The target is OmpA/MotB from Pseudomonadota, possibly a single domain of the protein.

Target sequence: MLKPEGRAKLDDLAGKVQGINLEVVIAVGHTDSTGAAAYNQALSVRRAEAVKAYLVSKGIESNRIYTEGKGLTQPVADNATREGRSKNRRVEVEVVGTRKN

Starting binder, a nanobody numbered sequentially along its chain: QVQLVESGGGLVQAGGSLRLSCAASGSTFYIILMGWYRQAPGKQREVVATSLIDGSTNYADSVKGRFTISRDNDKNTVDLQMNNLKPEDTADYYCRALFVRRTGRPAYYWGQGTQVTVSS

Folding the sequences together gives this model.
């Protein structure tokens, strides 16, 4: 499930795609440290796939979107705090392509 | 570090075929995208075909139906089978590889190129 601020960010990325020769969009899902590693790996994949589904709905070809889950292994904030865990529950999206003339 | 070595270029008559091959060596990171680009003299480098690690492929409109990209993820090789070649396909052909670093940012590499000349 995508939050409104997440959708707005993805809409901006989808607009950005129009200005480049798109090669690939890379979506990497992450979790906080709550729960088992295997569970979090599966959850992180589902998060990335949800982002992919949204980007496809905005017109990006599915064969140009690569998804991956990193589970709990790559925190960006302190898992000991509620705020840190919220930041770790994320999908990182990169748009790779070349400039148009 | 990753090194890309292309092979298979050469001179061929219009209507003929060539198979290009690219081998990636070095880094243990998996490669998200491998592909072929080309550059004719005086022109910008353009995409020819790409293959993602999940098997997805994309082709430039000008080569669809004539060129086939194939990838071996175990060997980190990507091949381009070029059939029904036309003089317009004359160019230097470059291998390209992209992988995701730990920060989630892509890193990319180019090969040195292999020349394909299609005579009429």
């Amino acid at each position: 499930m995508l939050k409104p601020e997440g959708r707005a960010k993805l809409d901006d990325l989808a607009g950005k795609v129009q200005g480049i020769n798109l090669e690939v969009v890379i979506a990497v899902g992450h979790t906080d440290s709550t729960g088992a590693a295997a569970y979090n790996q599966a959850l992180s994949v589902r998060r990335a796939e949800a982002v992919k589904a949204y980007l496809v709905s905005k017109g990006i070809e599915s064969n140009r979107i690569y998804t991956e889950g990193k589970g709990l292994t790559q925190p960006v904030a302190d898992n000991a705090t509620r705020e840190g865990r919220s930041k770790n529950r994320r999908v990182e999206v990169e748009v790779v392509g070349t400039r148009k003339n | 570090q990753v090194q890309l070595v292309e092979s298979g270029g050469g001179l061929v008559q219009a209507g003929g075929s060539l198979r290009l091959s690219c081998a990636a060596s070095g880094s243990t990171f998996y490669i998200i995208l491998m592909g072929w680009y080309r550059q004719a003299p005086g022109k910008q480098r353009e995409v020819v075909a790409t293959s993602l690690i999940d098997g997805s492929t994309n082709y430039a409109d000008s080569v669809k139906g004539r060129f086939t990209i194939s990838r071996d993820n175990d060997k980190n090789t990507v091949d381009l089978q070029m059939n029904n070649l036309k003089p317009e396909d004359t160019a230097d052909y470059y291998c390209r590889a992209l992988f995701v670093r730990r920060t989630g940012r892509p890193a990319y590499y180019w090969g040195q190129g292999t020349q394909v000349t299609v005579s009429s």

All structures and binding effects here are model predictions, not experimental measurements.

In step 1, the I32Y+D54V variant is predicted to bind far less tightly than the starting design, which remains the running best. The binder's Ile32, in CDR1, originally rests against the target's Tyr66, while Asp54 in CDR2 only grazes the target's Ile65. The variant cannot be placed on the target with confidence. A bulky tyrosine may not fit where isoleucine did, but the two mutations cannot be judged separately.

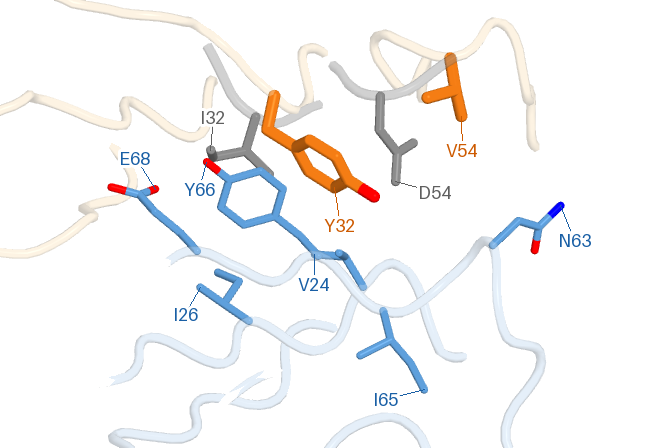
I32Y+D54V near the target's Ile65 and Tyr66, with old side chains in gray, new ones in orange and target residues in blue. In every panel, a dashed line is a polar contact in that particular model; the discussion ignores those that don't recur across predictions.

In step 2, the I53Y+T57Q+L98I variant's predicted engagement with the target intensifies, and it becomes the running best. In CDR2, Tyr53 keeps isoleucine's contact with the target's Tyr66, and Gln57 keeps the backbone hydrogen bond to the target's Asn63. In CDR3, Leu98 touched the target's Val96, and Ile98 reaches Glu23 as well. The branched side chain may sit better across these strand residues, though the credit belongs to the mutations as a set.

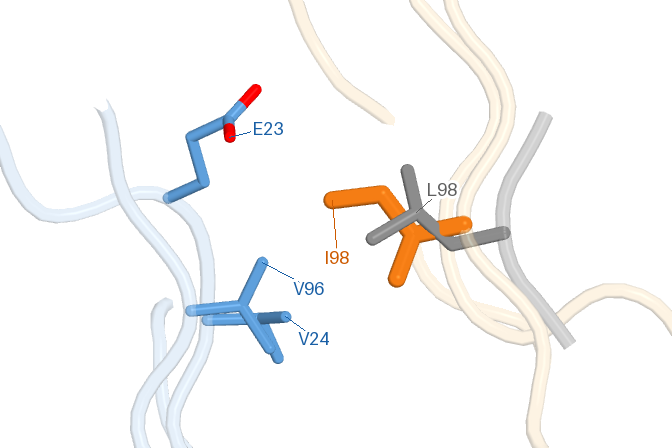
L98I with the target's Glu23, Val24 and Val96.

With P106E introduced in step 3, the predicted affinity falls, so the mutation is left behind. Pro106 in CDR3 lies against the target's Glu94 and Val96. Glutamate trades Val96 for Ile26 and brings its negative charge close to Glu94, a likely source of repulsion. The binder also moves: despite new hydrogen bonds from CDR2, its Tyr30 loses the bond to the target's Glu68, and its Leu33 and Leu52 leave Val24.

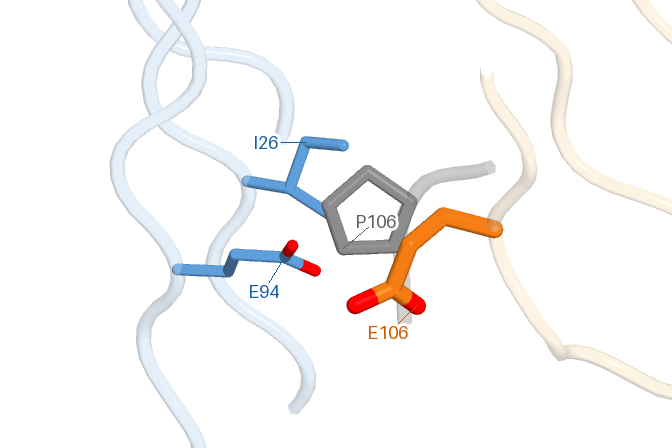
P106E beside the target's Ile26 and Glu94, with the old binder laid onto the new pose.

Step 4, I98N, is dropped, as the variant is expected to bind the target less well. The binder's Ile98 spans the target's Glu23 and Val96, whereas asparagine retains only Val96. A small polar amide is probably a poor partner for valine's hydrocarbon surface. The binder resettles, gaining target contacts through its Val100 but losing the hydrogen bond from its Tyr30 to Glu68.

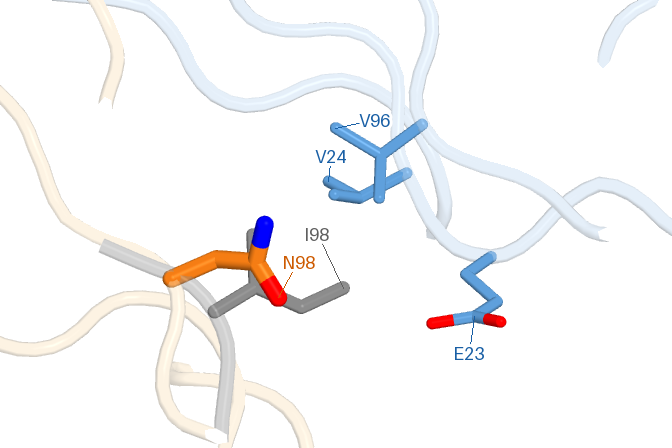
I98N with the target's Glu23, Val24 and Val96.

Step 5 evaluates L52V+S56F, which hurts predicted binding and is not kept. Leu52 in CDR2 nestles among the target's Val24, Arg64 and Tyr66, while the shorter valine merely brushes Asn63. Phe56 touches the target's Asn63 just as serine did, so its ring finds no new partner. In the altered pose, the binder's Gln57 also loses its backbone bond to Asn63. Shortening position 52 is a plausible cause, although it is not tested alone.

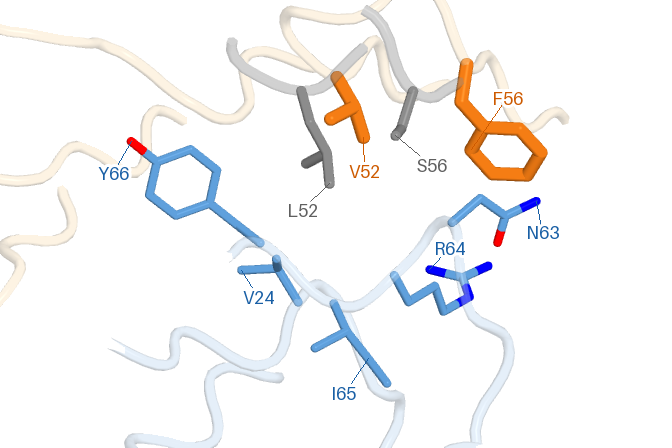
L52V+S56F with the target's Val24, Asn63, Arg64 and Tyr66.

Once I98M is introduced in step 6, the modelled interaction weakens sharply, and Ile98 stays. Methionine keeps the target's Val96 but exchanges Glu23 for Ile26. The binder shifts, pulling its Pro106 off Val96 and its Asp54 off Tyr66. Being hydrophobic is evidently not enough here, and isoleucine's compact, branched shape may matter. These contact changes do not fully explain so large a loss.

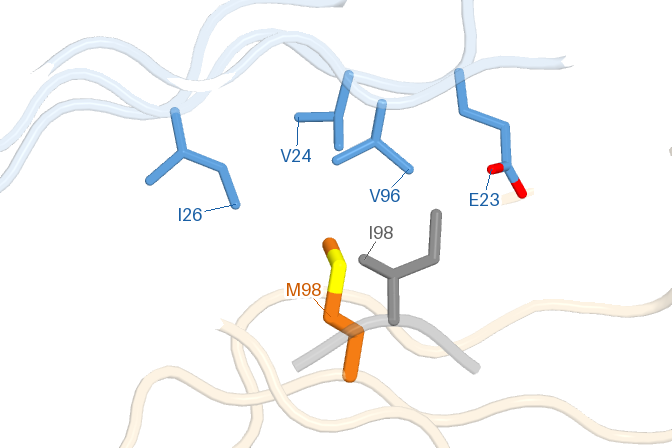
I98M with the target's Glu23, Ile26 and Val96.

In step 7, the L33E variant is predicted to form a much weaker complex than the running best and is set aside. Leu33 in CDR1 covers the target's Glu23 and Val24, and with glutamate there, no reliable binding pose emerges. The likely problem is twofold: the mutation removes nonpolar cover from a valine and puts a negative charge next to an acidic residue.

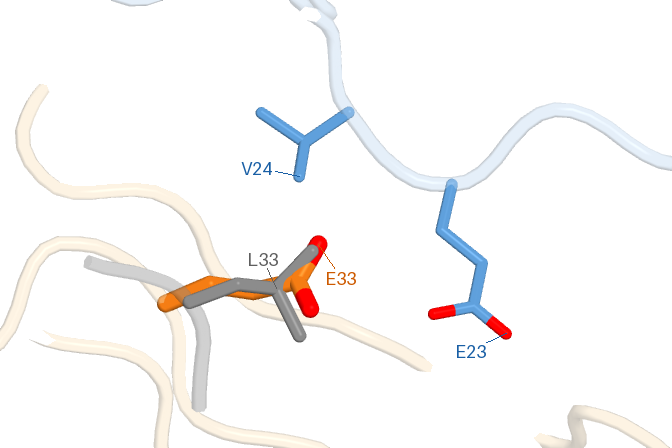
L33E beside the target's Glu23 and Val24.

In step 8, the F99L+T103Y variant's engagement with the target likely strengthens, making it the running best. Neither CDR3 position had a consistent target contact before. Leu99 still has none, and Tyr103 only skims the target's Gln74. The binder reorients so that its Ile32 meets Val24, its Tyr37 meets Thr98 and its Tyr53 hydrogen-bonds to the Ile65 backbone. Meanwhile, its Leu33 and Leu52 leave Val24, and its Tyr30 loses the bond to Glu68. Direct contacts do not explain the gain, which may come from a change in loop shape.

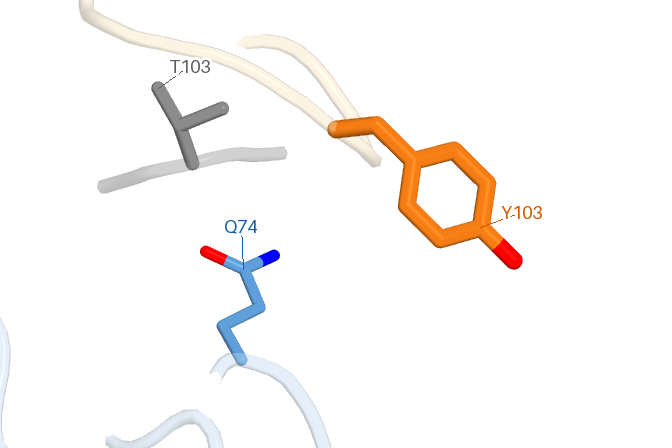
T103Y near the target's Gln74, with the old binder laid onto the new pose.

With D54E+S56K+Y103H in step 9, the computed affinity declines, and none of these mutations is carried forward. The binder's Ser56 now hydrogen-bonds to the target's Asn63, but lysine only leans against it. Glu54 gives up aspartate's faint contact with Asn63, and His103 grazes Gln74 as tyrosine did. The binder's Tyr53 also loses its hold on Ile65 and Tyr66, suggesting that the longer side chains unsettle CDR2.

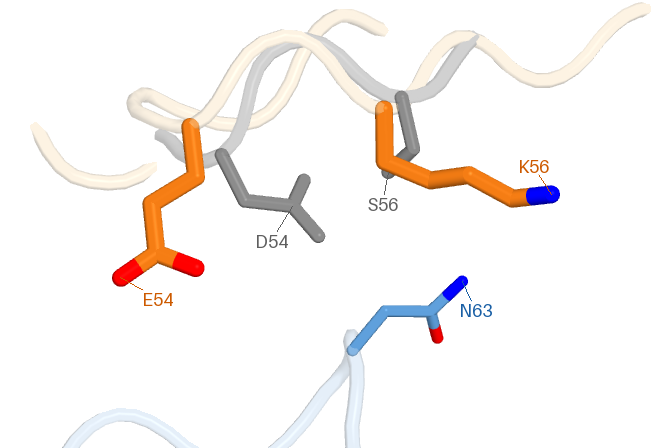
S56K and D54E near the target's Asn63.

Step 10, Y30K, is a keeper: the variant is predicted to bind better and becomes the running best. At this point Tyr30 in CDR1 simply rests against the target's Tyr66. Lysine hydrogen-bonds to that tyrosine and forms a salt bridge with Glu68, so its long, positively charged side chain appears well matched to both. The pose adjusts too, returning the binder's Leu33 and Leu52 to Val24, while the contacts gained in step 8 by Ile32, Tyr37 and Tyr53 lapse.

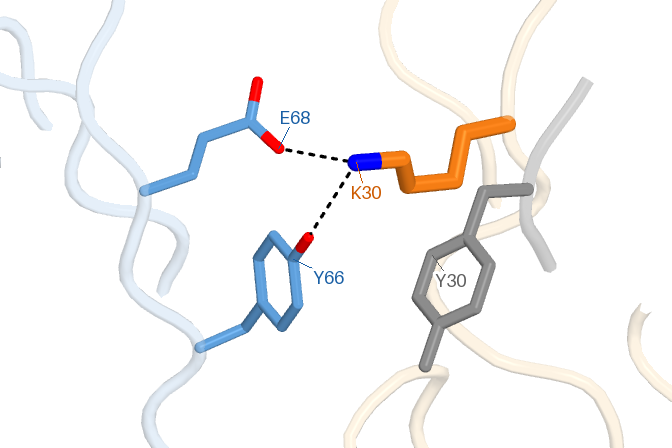
Y30K with the target's Tyr66 and Glu68.

Step 11 tests Y108R, which helps predicted binding and joins the running best. Tyr108 in CDR3 lies against the target's Val96. Arginine preserves that contact and adds a hydrogen bond to the backbone of the target's Gly97. Its hydrocarbon stem can cover a valine while its tip donates to a backbone carbonyl, which probably accounts for the improvement.

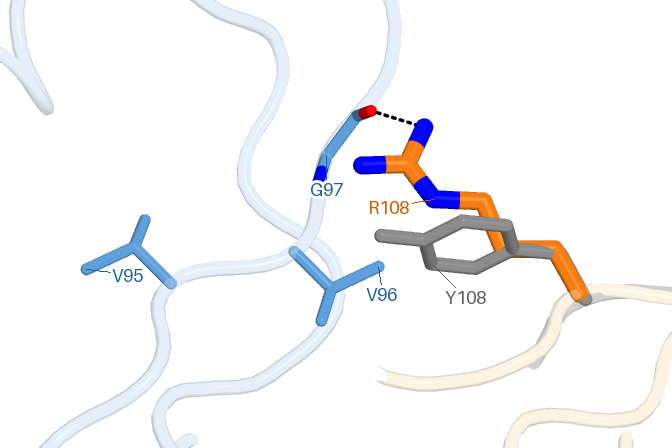
Y108R with the target's Val95, Val96 and Gly97.

Once I32F+L33S+Y53I is introduced in step 12, the predicted interaction weakens greatly, and the running best is unchanged. Beforehand, the binder's Ile32 touches the target's Ile26 and Tyr66, Leu33 covers Glu23 and Val24, and Tyr53 lies against Tyr66. The variant has no dependable placement, so new contacts cannot be read. Individual effects are unresolved, but the result echoes steps 1 and 7, with an aromatic ring at position 32 and a polar residue at position 33.

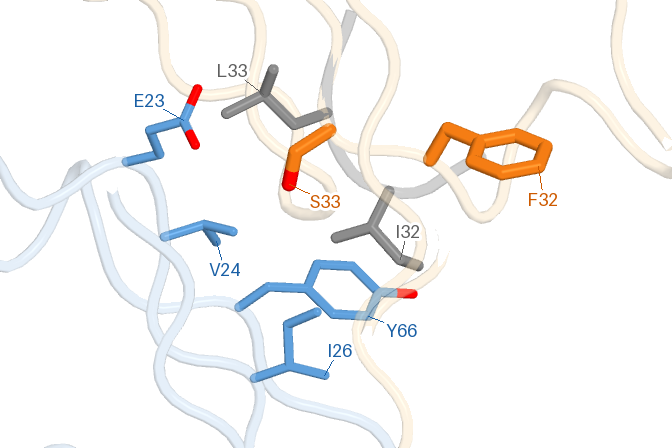
L33S and I32F with the target's Glu23, Val24, Ile26 and Tyr66, the variant laid onto the earlier design's pose.

In step 13, the I98K variant is modelled to bind less tightly than the running best and is not adopted. The binder's Ile98 now touches the target's Glu23, Val24 and Val96. Lysine keeps Val96, turns toward Ile26 and forms a salt bridge with Glu94, as does the binder's Arg101. However, the binder's Val100 leaves Ile26, and its Pro106 leaves Glu94 and Val96. The new charge pairs apparently do not repay the lost packing. Like asparagine and methionine, lysine gives up the contact with Glu23.

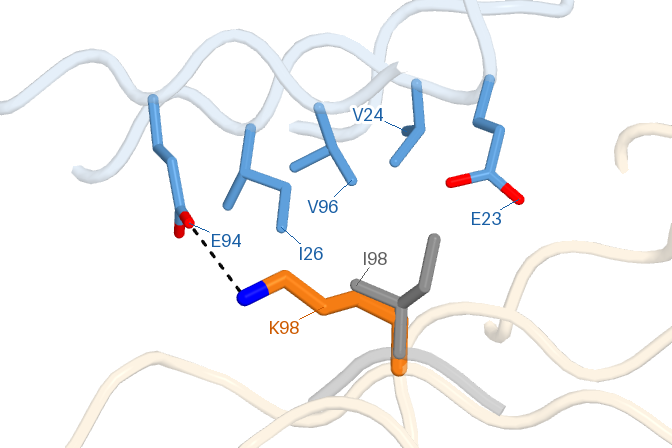
I98K with the target's Glu23, Val24, Ile26, Glu94 and Val96.

In step 14, the L52T+D54F+R108Y variant's predicted engagement fades severely, and it is discarded. Thr52 loses leucine's contacts with the target's Val24 and Arg64, hardly reaching even Asn63. Phe54 adds Asn63 to aspartate's contact with Tyr66. Tyr108 stays on Val96 but hydrogen-bonds to Glu94 in place of Gly97. The salt bridge from the binder's Lys30 and the backbone bond from its Gln57 also disappear. Reversing step 11 probably contributes, and shortening position 52 may add to the cost.

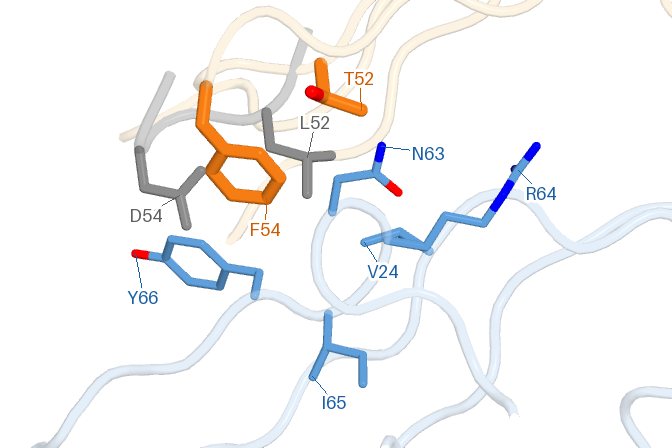
L52T and D54F with the target's Val24, Asn63, Arg64 and Tyr66.

With P106K+R108E in step 15, the expected affinity drops, so the running best stands. Lys106 touches the target's Glu94 without forming a salt bridge, and loses proline's contact with Val96. Glu108 keeps only a marginal contact with Val96 and cannot donate arginine's hydrogen bond to Gly97. New contacts from the binder's Tyr103 and Gly104 seem insufficient to make up for this.

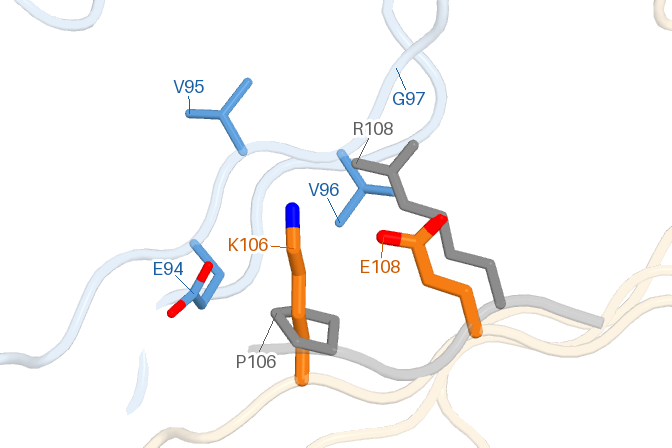
P106K+R108E with the target's Glu94, Val96 and Gly97.

Step 16, P106D, brings no clear predicted gain or loss, and Pro106 is retained. Aspartate makes no lasting target contact, giving up proline's contacts with Glu94 and Val96. The binder's Arg101 gains a backbone hydrogen bond to Glu94, although its Val100 leaves Ile26 and its Arg102 nears the like-charged Lys70. Proline's contacts therefore look replaceable. Aspartate may escape the penalty of step 3 because, unlike glutamate, it stays clear of Glu94.

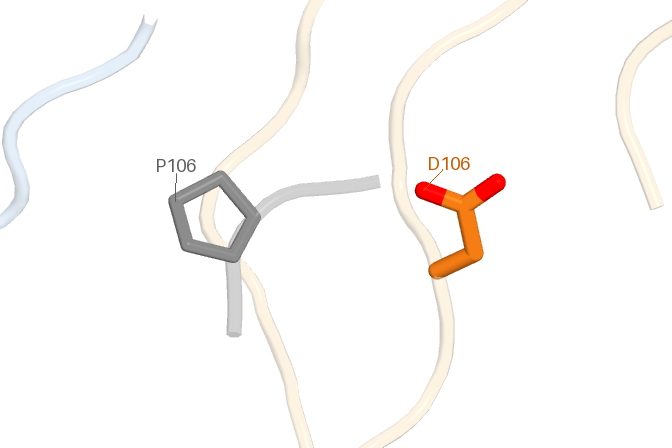
P106D with the old binder laid onto the new pose and no target residue close enough to be drawn.

Step 17 evaluates L52S+D54Y+R96Y, which badly hurts predicted binding and is not carried forward. The binder's Arg96, in CDR3, forms a salt bridge with the target's Glu23, whereas tyrosine only brushes the target's Val96. Ser52 loses leucine's contacts with Val24 and Arg64, while Tyr54 touches Asn63 as well as Tyr66. As the binder moves, its Leu33 leaves Val24 and its Tyr53 leaves Tyr66. Both the lost charge pair and the smaller residue at position 52 could be responsible.

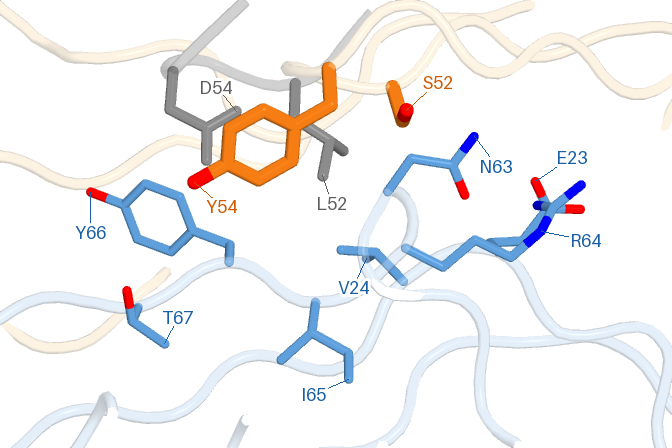
L52S and D54Y with the target's Val24, Asn63, Arg64 and Tyr66.

Once Y53V+N58T+R102S is introduced in step 18, the computed interaction weakens, leaving the running best in place. Val53 still touches the target's Tyr66, though it offers less surface than tyrosine. Thr58 in CDR2 remains against the target's Arg64 but lacks asparagine's hydrogen bond to it. Ser102 in CDR3 loses arginine's contact with the target's Gln74. Any of these changes could contribute.

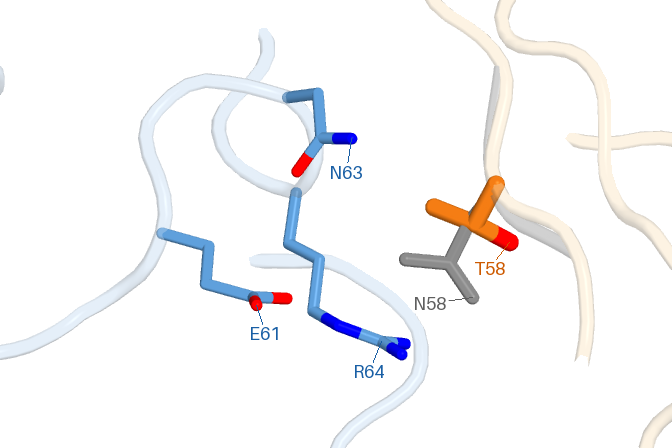
N58T with the target's Glu61, Asn63 and Arg64.

The best design overall is the one from step 11, carrying Y30K+I53Y+T57Q+L98I+F99L+T103Y+Y108R. It is predicted to bind far better than the starting nanobody, with a confidently modelled interface.

Final sequence: QVQLVESGGGLVQAGGSLRLSCAASGSTFKIILMGWYRQAPGKQREVVATSLYDGSQNYADSVKGRFTISRDNDKNTVDLQMNNLKPEDTADYYCRAILVRRYGRPARYWGQGTQVTVSS

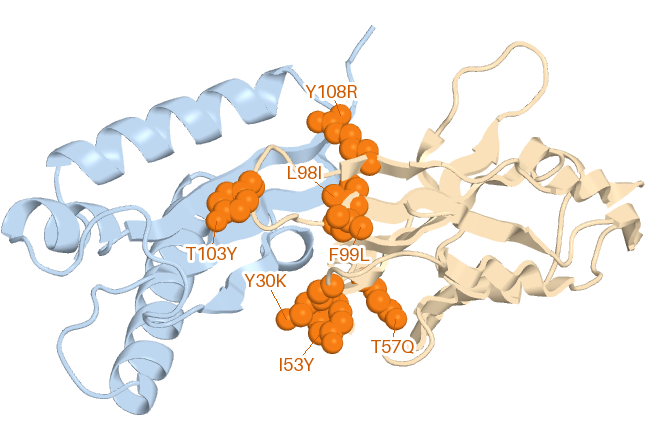
The final complex, with the target in pale blue, the binder in pale orange and side chains that differ from the start as orange spheres.

The predictions favor a binder that covers the target's exposed strand residues with well-fitted aliphatic side chains. The binder's Leu33, Leu52 and Ile98 gather around the target's Val24, with Ile98 also reaching Val96, while its Ile32 and Tyr53 meet Tyr66. Single mutations support isoleucine at position 98 over asparagine, methionine or lysine, and leucine at position 33 over glutamate.

Around this patch, the predictions favor well-placed positive charges and hydrogen bonds. The clearest gains come from the binder's Lys30, paired with the target's Glu68, and its Arg108, bonded to the Gly97 backbone. The binder's Arg96 pairs with Glu23, while its Gln57 and Asn58 hold the helical Asn63 and Arg64. Its framework residues Tyr37 and Gln44 bond to Glu23 and Asn101, but are never varied.

The predictions disfavor acidic side chains that press against the target's Glu23 or Glu94, and a salt bridge bought at the expense of packing at position 98. Aromatic residues at binder position 32 and smaller ones at position 52 also look best avoided, though that evidence comes only from combined mutations.